Client: The site features a methionine at the tip of a helix. What is the target, and what do we start from?

Consultant: It is a winged helix-turn-helix transcriptional regulator from Bacteroidota, possibly just one domain, and the binder is a nanobody. Every structure and outcome here is a computer model's prediction, with no laboratory measurement behind it.

Client: These are the sequences, numbered sequentially rather than by an antibody scheme.

Target: MSNVKFVEPVNDPVKAKNDPVNDQVNDSVKSKILQHLKQNPKANYRELADKTGFSTATIKRHIQELKKMRIIERIGSDKTGYWKIVD

Starting nanobody: EVQLVESGGGLVQPGGSLRLSCAASGRTFSNQSVGWFRQAPGKGRELVASITRNGGRTYYPDSVEGRFTISRDNAKRMVYLQMNSLRAEDTAVYYCAAPAVSPSGTLRFYWGQGTQVTVSS

A model of the two together, with the target as the first chain:
């Protein structure tokens, strides 16, 4: 286990795959995580799991993918820090 | 609203080098992190480099660390991937991608069309 995997690319093409669920919501898990982090940047994995309905393992995996893509970063320590959405 | 176009792929011998380019058009390119991904036949896409919007932080998986270098020139709206010491397992289609997070927190990726890199003896 361990590989960073992303859903199918979305390259905003004109009407090519406007609405297959895969293309439109290809990171709905990450979107839900980001939405909660905007409200609570100090949320831990369990809080995120509770709020999103995903397992803590799923939350952890997607957080690591978001970090590796530099979409979020950890500010401060693992215990007392917070997640910043880098936009 | 961001369009990405990769270039610089080609055929190269093991141990060789290639420099990939990703040209961006559209709004606010400098406000986005960028990643390079690759996809070998029959496999999923894997991230091989990423860089923050200001270039201050990068990421590489162990498989390419020390061999690949991502950089960006925001004035030219370009992102580059310097690939050195290429190996057969680096053979793949390489894509650049930029994430966008809406004010509501919705994440969308913008992808280029890809450029083929083939490493063969």
């Amino acid at each position: 286990m361990s590989n960073v995997k992303f859903v199918e690319p979305v390259n905003d093409p004109v009407k090519a795959k406007n609405d297959p669920v895969n293309d439109q919501v290809n990171d709905s898990v990450k979107s839900k995580i980001l939405q909660h982090l905007k409200q609570n940047p100090k949320a831990n994995y369990r809080e995120l799991a509770d709020k999103t309905g995903f397992s803590t393992a799923t939350i952890k995996r997607h957080i690591q993918e978001l970090k590796k893509m530099r979409i979020i970063e950890r500010i401060g320590s693992d215990k007392t820090g917070y997640w910043k959405i880098v936009d | 609203e961001v369009q990405l176009v990769e270039s610089g792929g080609g055929l190269v011998q093991p141990g060789g080098s290639l420099r990939l380019s990703c040209a961006a058009s559209g709004r606010t390119f400098s406000n986005q992190s960028v990643g390079w991904f690759r996809q070998a036949p029959g496999k999923g896409r894997e991230l091989v480099a990423s860089i923050t919007r200001n270039g201050g932080r990068t990421y590489y998986p162990d498989s390419v660390e020390g061999r690949f270098t991502i950089s960006r020139d925001n004035a030219k709206r370009m992102v580059y991937l310097q690939m050195n010491s290429l190996r057969a397992e680096d053979t793949a289609v390489y894509y650049c991608a930029a994430p966008a997070v809406s004010p509501s927190g919705t994440l969308r990726f913008y992808w280029g069309q890809g450029t083929q890199v083939t490493v063969s003896s």

Where do they meet?

Consultant: That methionine, target Met69, lies against binder Phe37, Leu47, Ser50, Pro99 and Phe109. CDR2 runs past target Lys68 and Arg70, while CDR3 reaches target Lys30, Ser31, Leu34 and Ile71. Each variant is compared with the reference, the best design so far.

Client: What does P99S/R108K/F109L do in CDR3?

Consultant: Predicted binding is about unchanged. Ser99 keeps target Ile71 but loses Met69, while Leu109 keeps Met69 but loses Phe6 and Ile71. The pose shifts, apparently accommodating the smaller side chains, and the start remains the reference.

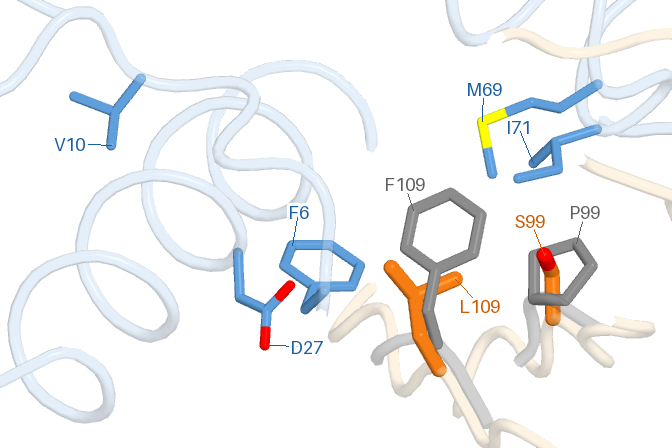
F109L and P99S near target Phe6, Met69 and Ile71, with old side chains gray, new ones orange and target residues blue. Dashes in these pictures mark polar contacts in a single prediction; some don't hold up in repeat predictions, and the text doesn't count them.

Client: And N31S/R57Y/P99E?

Consultant: That is predicted to diminish binding sharply, leaving no reliable pose. It removes binder Arg57's like-charge encounter with target Arg70, but puts a carboxylate where Pro99 meets hydrophobic Met69 and Ile71. Burying that charge may be costly, though its effect isn't isolated.

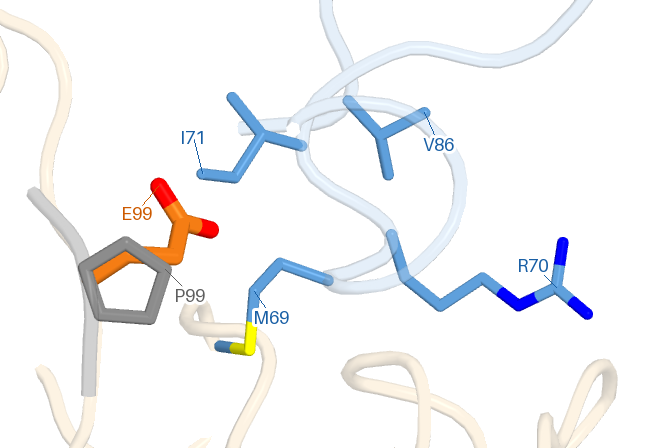
P99E overlaid on the reference pose, near target Met69, Arg70 and Ile71.

Client: What about S50G/T52V/S104G/T106S?

Consultant: It is computed to be highly unfavorable, and the binder cannot be placed confidently. In CDR2, Ser50 normally hydrogen-bonds to the target's Lys68 backbone and Thr52 rests on Arg70. Glycine cannot supply that hydroxyl, which may contribute.

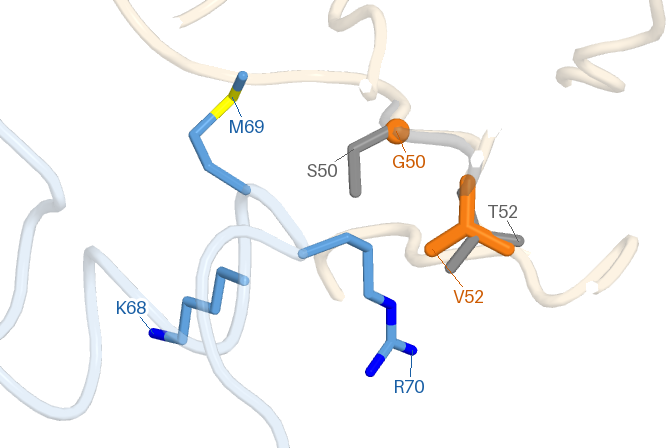
S50G and T52V overlaid on the reference pose, beside target Lys68, Met69 and Arg70.

Client: How does Q32H/S33N/L107I/Y110F fare?

Consultant: It is predicted to boost binding and becomes the reference. In CDR1, Ser33 hydrogen-bonds to the target's Met69 backbone; Asn33's amide reaches Arg70's backbone too. In a shifted pose, Ile107 keeps leucine's contacts with target Lys30, Leu34 and Ile71 and adds a backbone hydrogen bond with Asp27. Positions 32 and 110 make no lasting contact, so 33 and 107 are likelier contributors, though neither is isolated.

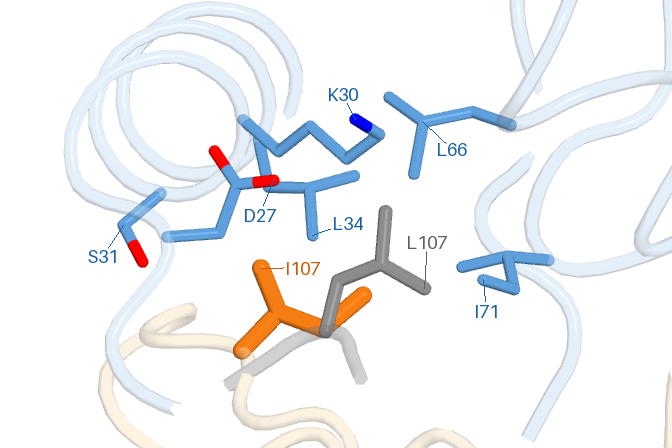
L107I among target Asp27, Lys30, Ser31, Leu34 and Ile71.

Client: What happens with T58W?

Consultant: Computed binding hardly moves, so the reference stays. This CDR2 position hydrogen-bonds to target Arg70 through its backbone, which tryptophan does just as threonine does.

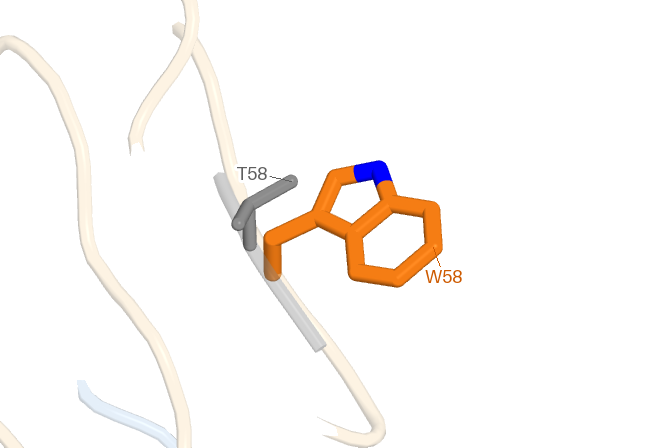
T58W, with no target residue near enough to draw.

Client: And G35W?

Consultant: It is predicted to diminish binding greatly, with no dependable pose. Gly35 in CDR1 only grazes target Met69, and an indole probably fills space the methionine needs.

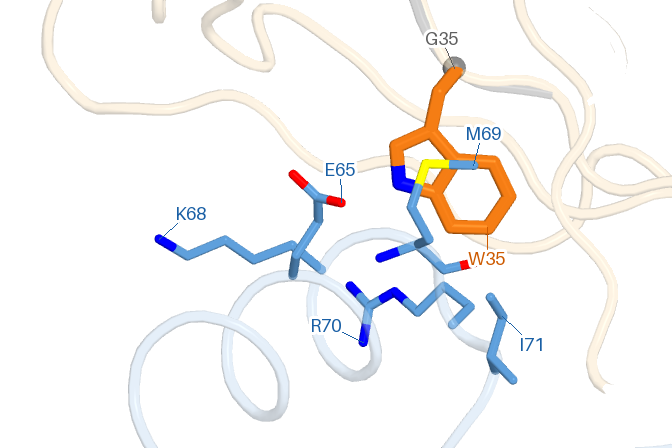
G35W overlaid on the reference pose, near target Lys68, Met69 and Arg70.

Client: What of T52M/V101A/T106S/F109G?

Consultant: The set is computed to be very unfavorable. The binder docks differently, with Met52 still on target Arg70 and Ala101 on Leu34. Ser106 only brushes target Ser31, and Gly109 loses phenylalanine's contact with Lys30. Trimming so much from CDR3 plausibly removes support for the earlier pose.

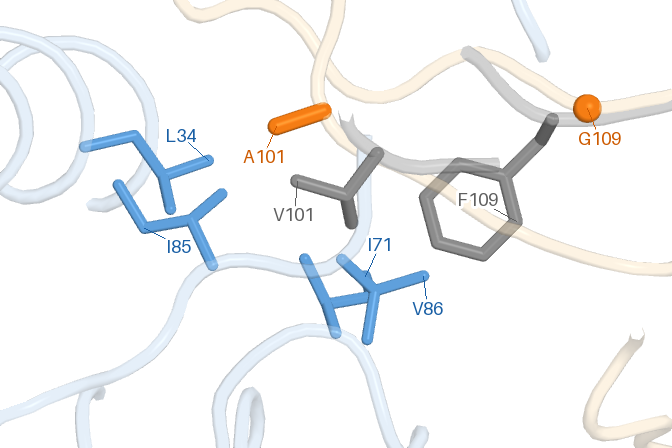
V101A and F109G near target Leu34, Ile71 and Val86, with the old binder overlaid on the new pose.

Client: What does F109K do?

Consultant: Binding is predicted to diminish steeply, and no convincing pose emerges. Binder Phe109 lies against target Lys30, so lysine probably swaps a hydrophobic contact for charge repulsion.

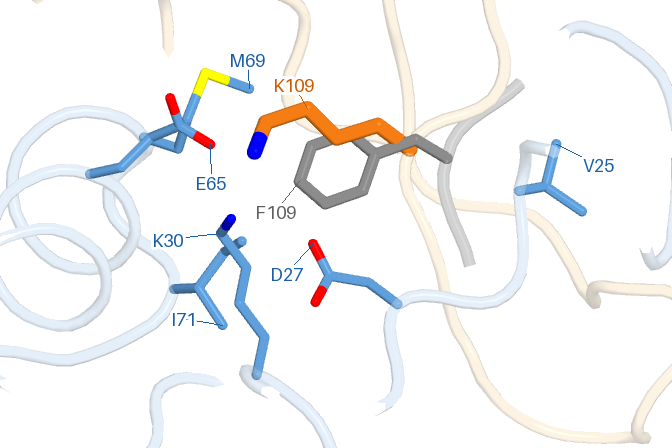
F109K overlaid on the reference pose, near target Asp27, Lys30 and Met69.

Client: How about N33D/G35N/Y59W/S104Q?

Consultant: This is computed to be unfavorable. The pose differs, with Asn35 hydrogen-bonding to the target's Met69 backbone and Trp59 replacing tyrosine against Lys68. Asp33 loses the bonds to the Met69 and Arg70 backbone, perhaps because a carboxylate cannot donate to carbonyls as an amide can.

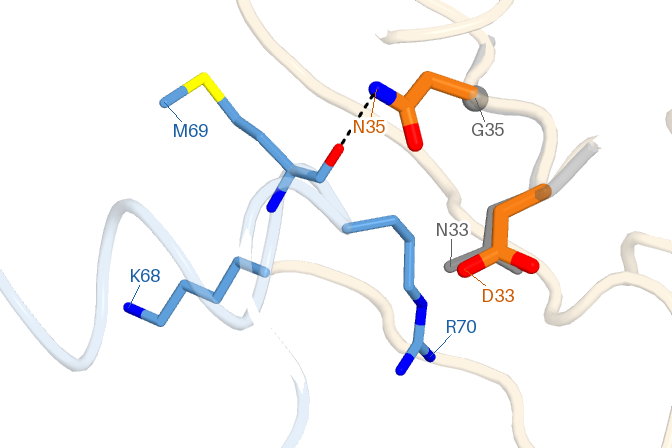
N33D and G35N beside target Lys68, Met69 and Arg70, with the old binder overlaid on the new pose.

Client: And G35Q/S50A/G105Y/F110L?

Consultant: A large loss of binding is predicted, without a trustworthy pose. Gln35 may crowd target Met69, and Ala50 lacks the hydroxyl that bonds to the Lys68 backbone. Tyr105 adds bulk near target Leu34, but the effects cannot be separated.

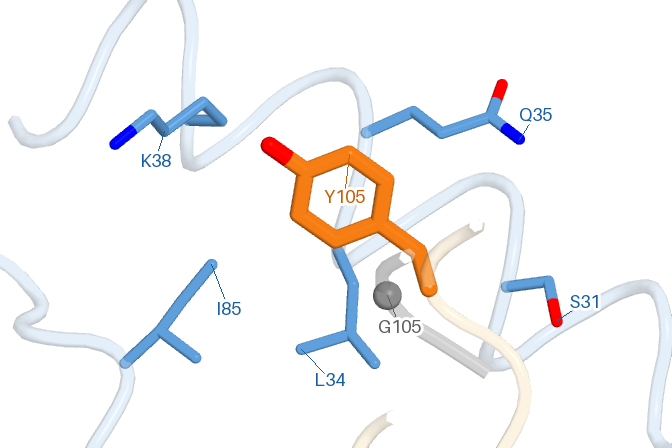
G105Y near target Leu34, Gln35, Lys38 and Ile85.

Client: What comes of S50R/Y59N/A97Q/I107L?

Consultant: It is computed to be strongly unfavorable, with placement uncertain. Arg50 and Gln97 put long polar side chains near target Met69, and Asn59 removes the ring lying on Lys68. Leu107 seems a less likely cause, since the starting design accommodates it.

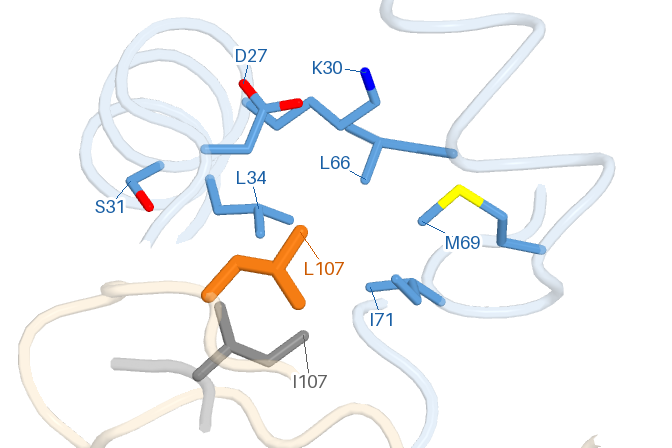
I107L near target Lys30, Leu34, Leu66 and Ile71.

Client: And Y59T/P99Y/T106Q/I107Y?

Consultant: These are predicted to diminish binding severely. Tyr99 adds a hydrogen bond to the target's Met69 backbone and Tyr107 reaches Leu66, but the pose shifts. Position 59 leaves target Lys68, and binder Thr58 loses its bond to Arg70. The larger rings may displace CDR2.

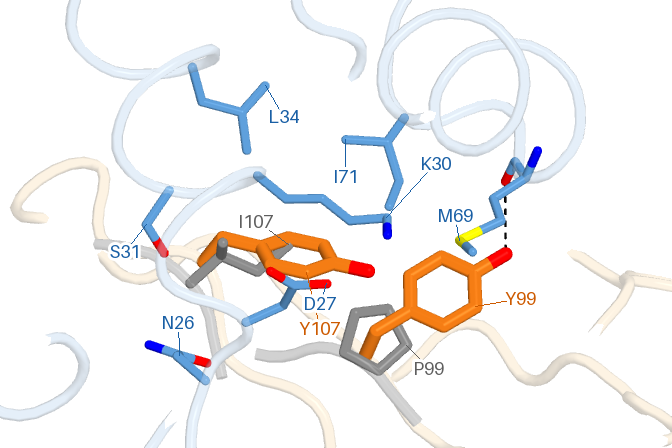
I107Y and P99Y near target Leu34, Met69 and Ile71, with the old binder overlaid on the new pose.

Client: What about G105L?

Consultant: Computed to be favorable, it becomes the reference. Gly105 in CDR3 only skims the target, whereas leucine settles against its Leu34, Gln35, Lys38 and Ile85, apparently covering an unused, partly hydrophobic patch. The pose adjusts, and binder Arg45 forms a salt bridge with target Glu65.

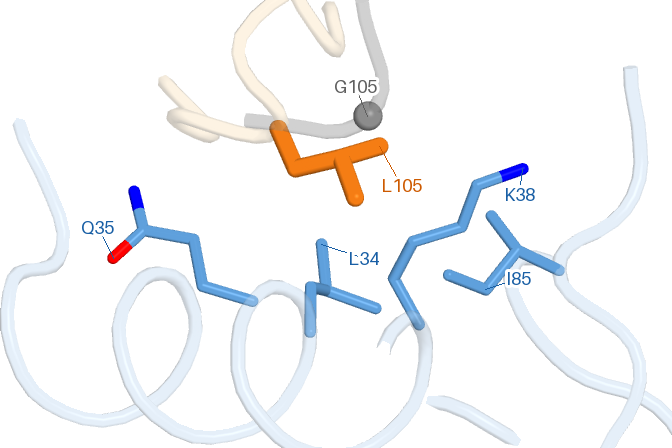
G105L beside target Leu34, Gln35, Lys38 and Ile85.

Client: And F110Y?

Consultant: It is computed to be roughly neutral, so Phe110 stays. Either ring rests on target Gln24, and the hydroxyl gains no evident partner.

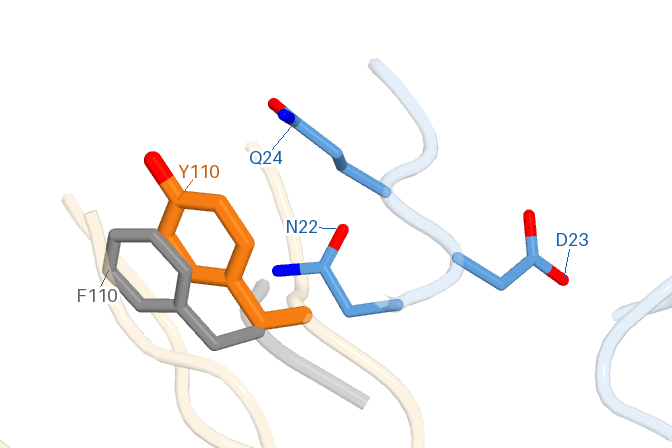
F110Y near target Asn22, Asp23 and Gln24.

Client: What does P99A/L105E/T106D do?

Consultant: The combination is predicted to boost binding and is the new reference. Ala99 retreats from target Met69 and Ile71. Glu105 gives up target Ile85 but keeps Leu34, Gln35 and Lys38, whose charge may suit it. Asp106 stays on target Ser31 and adds a hydrogen bond to Gln35. As the pose shifts, binder Val101 picks up Ile85 and Arg45 switches to target Asp23. No single mutation can take the credit.

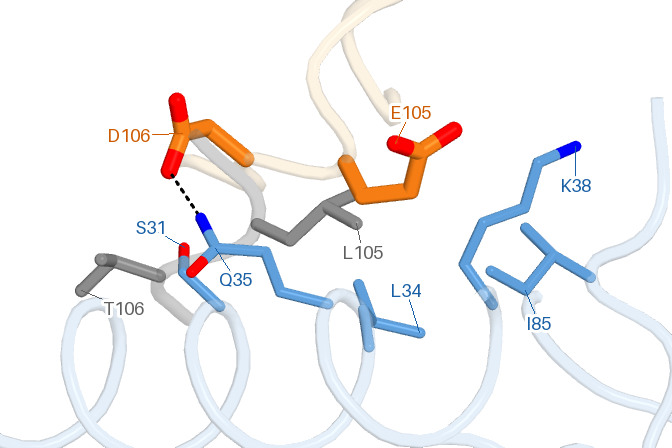
L105E and T106D near target Ser31, Leu34, Gln35 and Lys38.

Client: How does G35F fare?

Consultant: It is computed to be highly unfavorable, with no settled pose. Like tryptophan, phenylalanine probably crowds target Met69 where glycine leaves room.

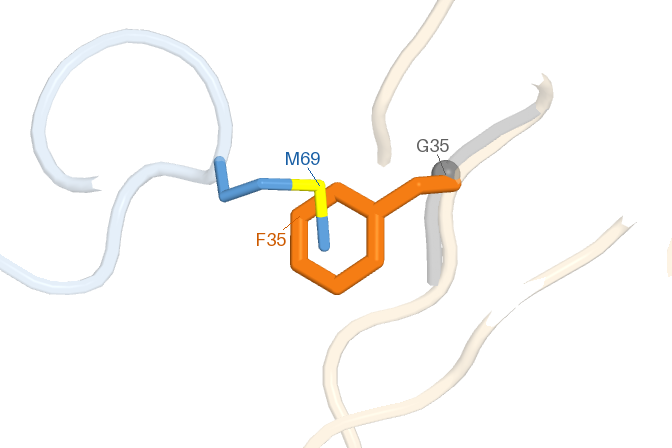
G35F overlaid on the reference pose, beside target Met69.

Client: And V34I/E105K/R108D?

Consultant: Predicted binding diminishes greatly. Ile34 only grazes target Met69, as valine does, and Asp108 has no stable contact. Lys105 gains a salt bridge with target Asp87 but leaves Leu34 and Gln35. Binder Ile107 and Phe109 also lose backbone hydrogen bonds to target Ser31 and Asp27, suggesting that CDR3 is pulled out of place.

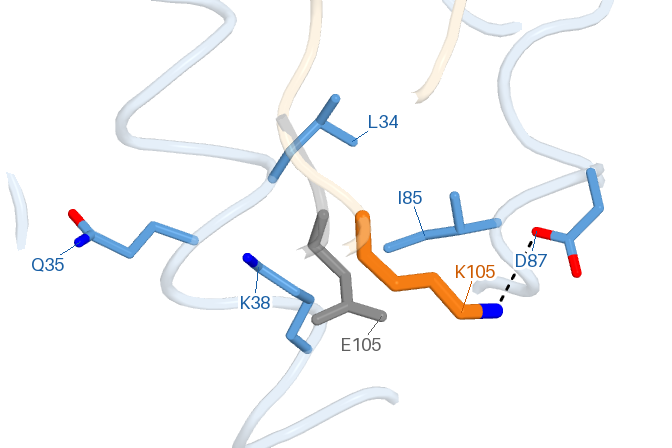
E105K near target Leu34, Lys38, Ile85 and Asp87.

Client: What about E105K alone?

Consultant: It is predicted to diminish binding sharply by itself. Lysine keeps glutamate's target neighbors and adds Ile85, but the pose shifts, breaking the binder's Arg45 salt bridge and Phe109 hydrogen bond. Since leucine and glutamate both fit here, repulsion from target Lys38 is a reasonable inference.

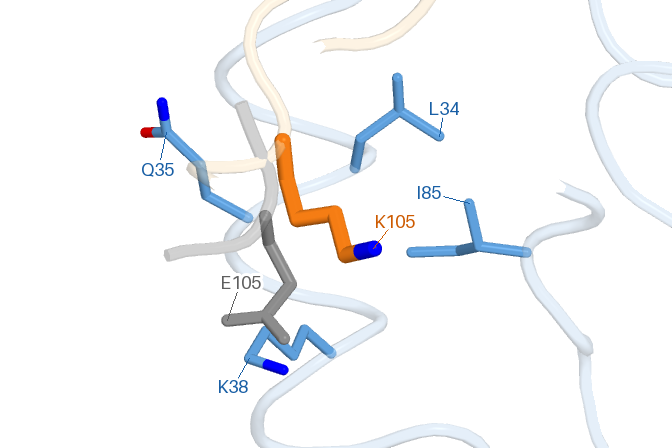
E105K beside target Leu34, Gln35, Lys38 and Ile85.

Client: Which design is best overall?

Consultant: The one carrying Q32H/S33N/P99A/G105E/T106D/L107I/Y110F. It is predicted to bind far better than the start, with a confidently modelled interface.

Its sequence: EVQLVESGGGLVQPGGSLRLSCAASGRTFSNHNVGWFRQAPGKGRELVASITRNGGRTYYPDSVEGRFTISRDNAKRMVYLQMNSLRAEDTAVYYCAAAAVSPSEDIRFFWGQGTQVTVSS

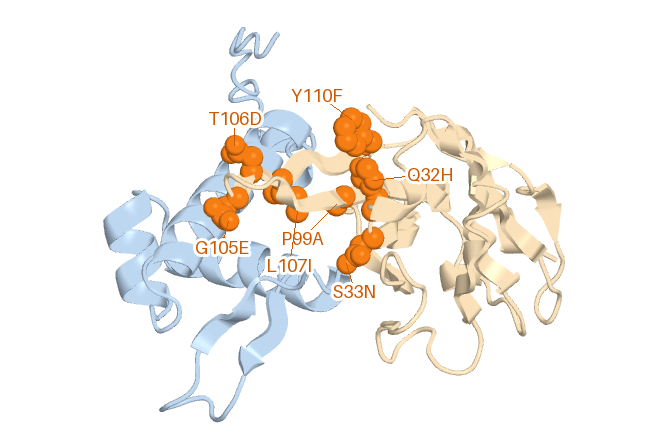
The final complex, with the target pale blue, the binder pale orange and side chains that differ from the start as orange spheres.

Client: So what does this target want from a binder?

Consultant: The predictions favor room for target Met69, with glycine at binder position 35 and Phe37 and Leu47 alongside. They favor hydrogen bonds to the target backbone from Lys68 to Arg70, made by the Asn33 and Ser50 side chains and the backbone at 58, with an aromatic ring at 59 against Lys68.

In CDR3, they favor hydrophobic Val101, Ile107 and Phe109 over the surface formed by target Lys30, Leu34, Met69, Ile71 and Ile85. Position 105 suits leucine, or glutamate in the company of small Ala99 and hydrogen-bonding Asp106.

They argue against bulk at 35 and lysine at 105 or 109, beside the target's own lysines. More tentatively, since these changes come only in combinations, they disfavor replacing Ser50 or putting a large or charged side chain at 99.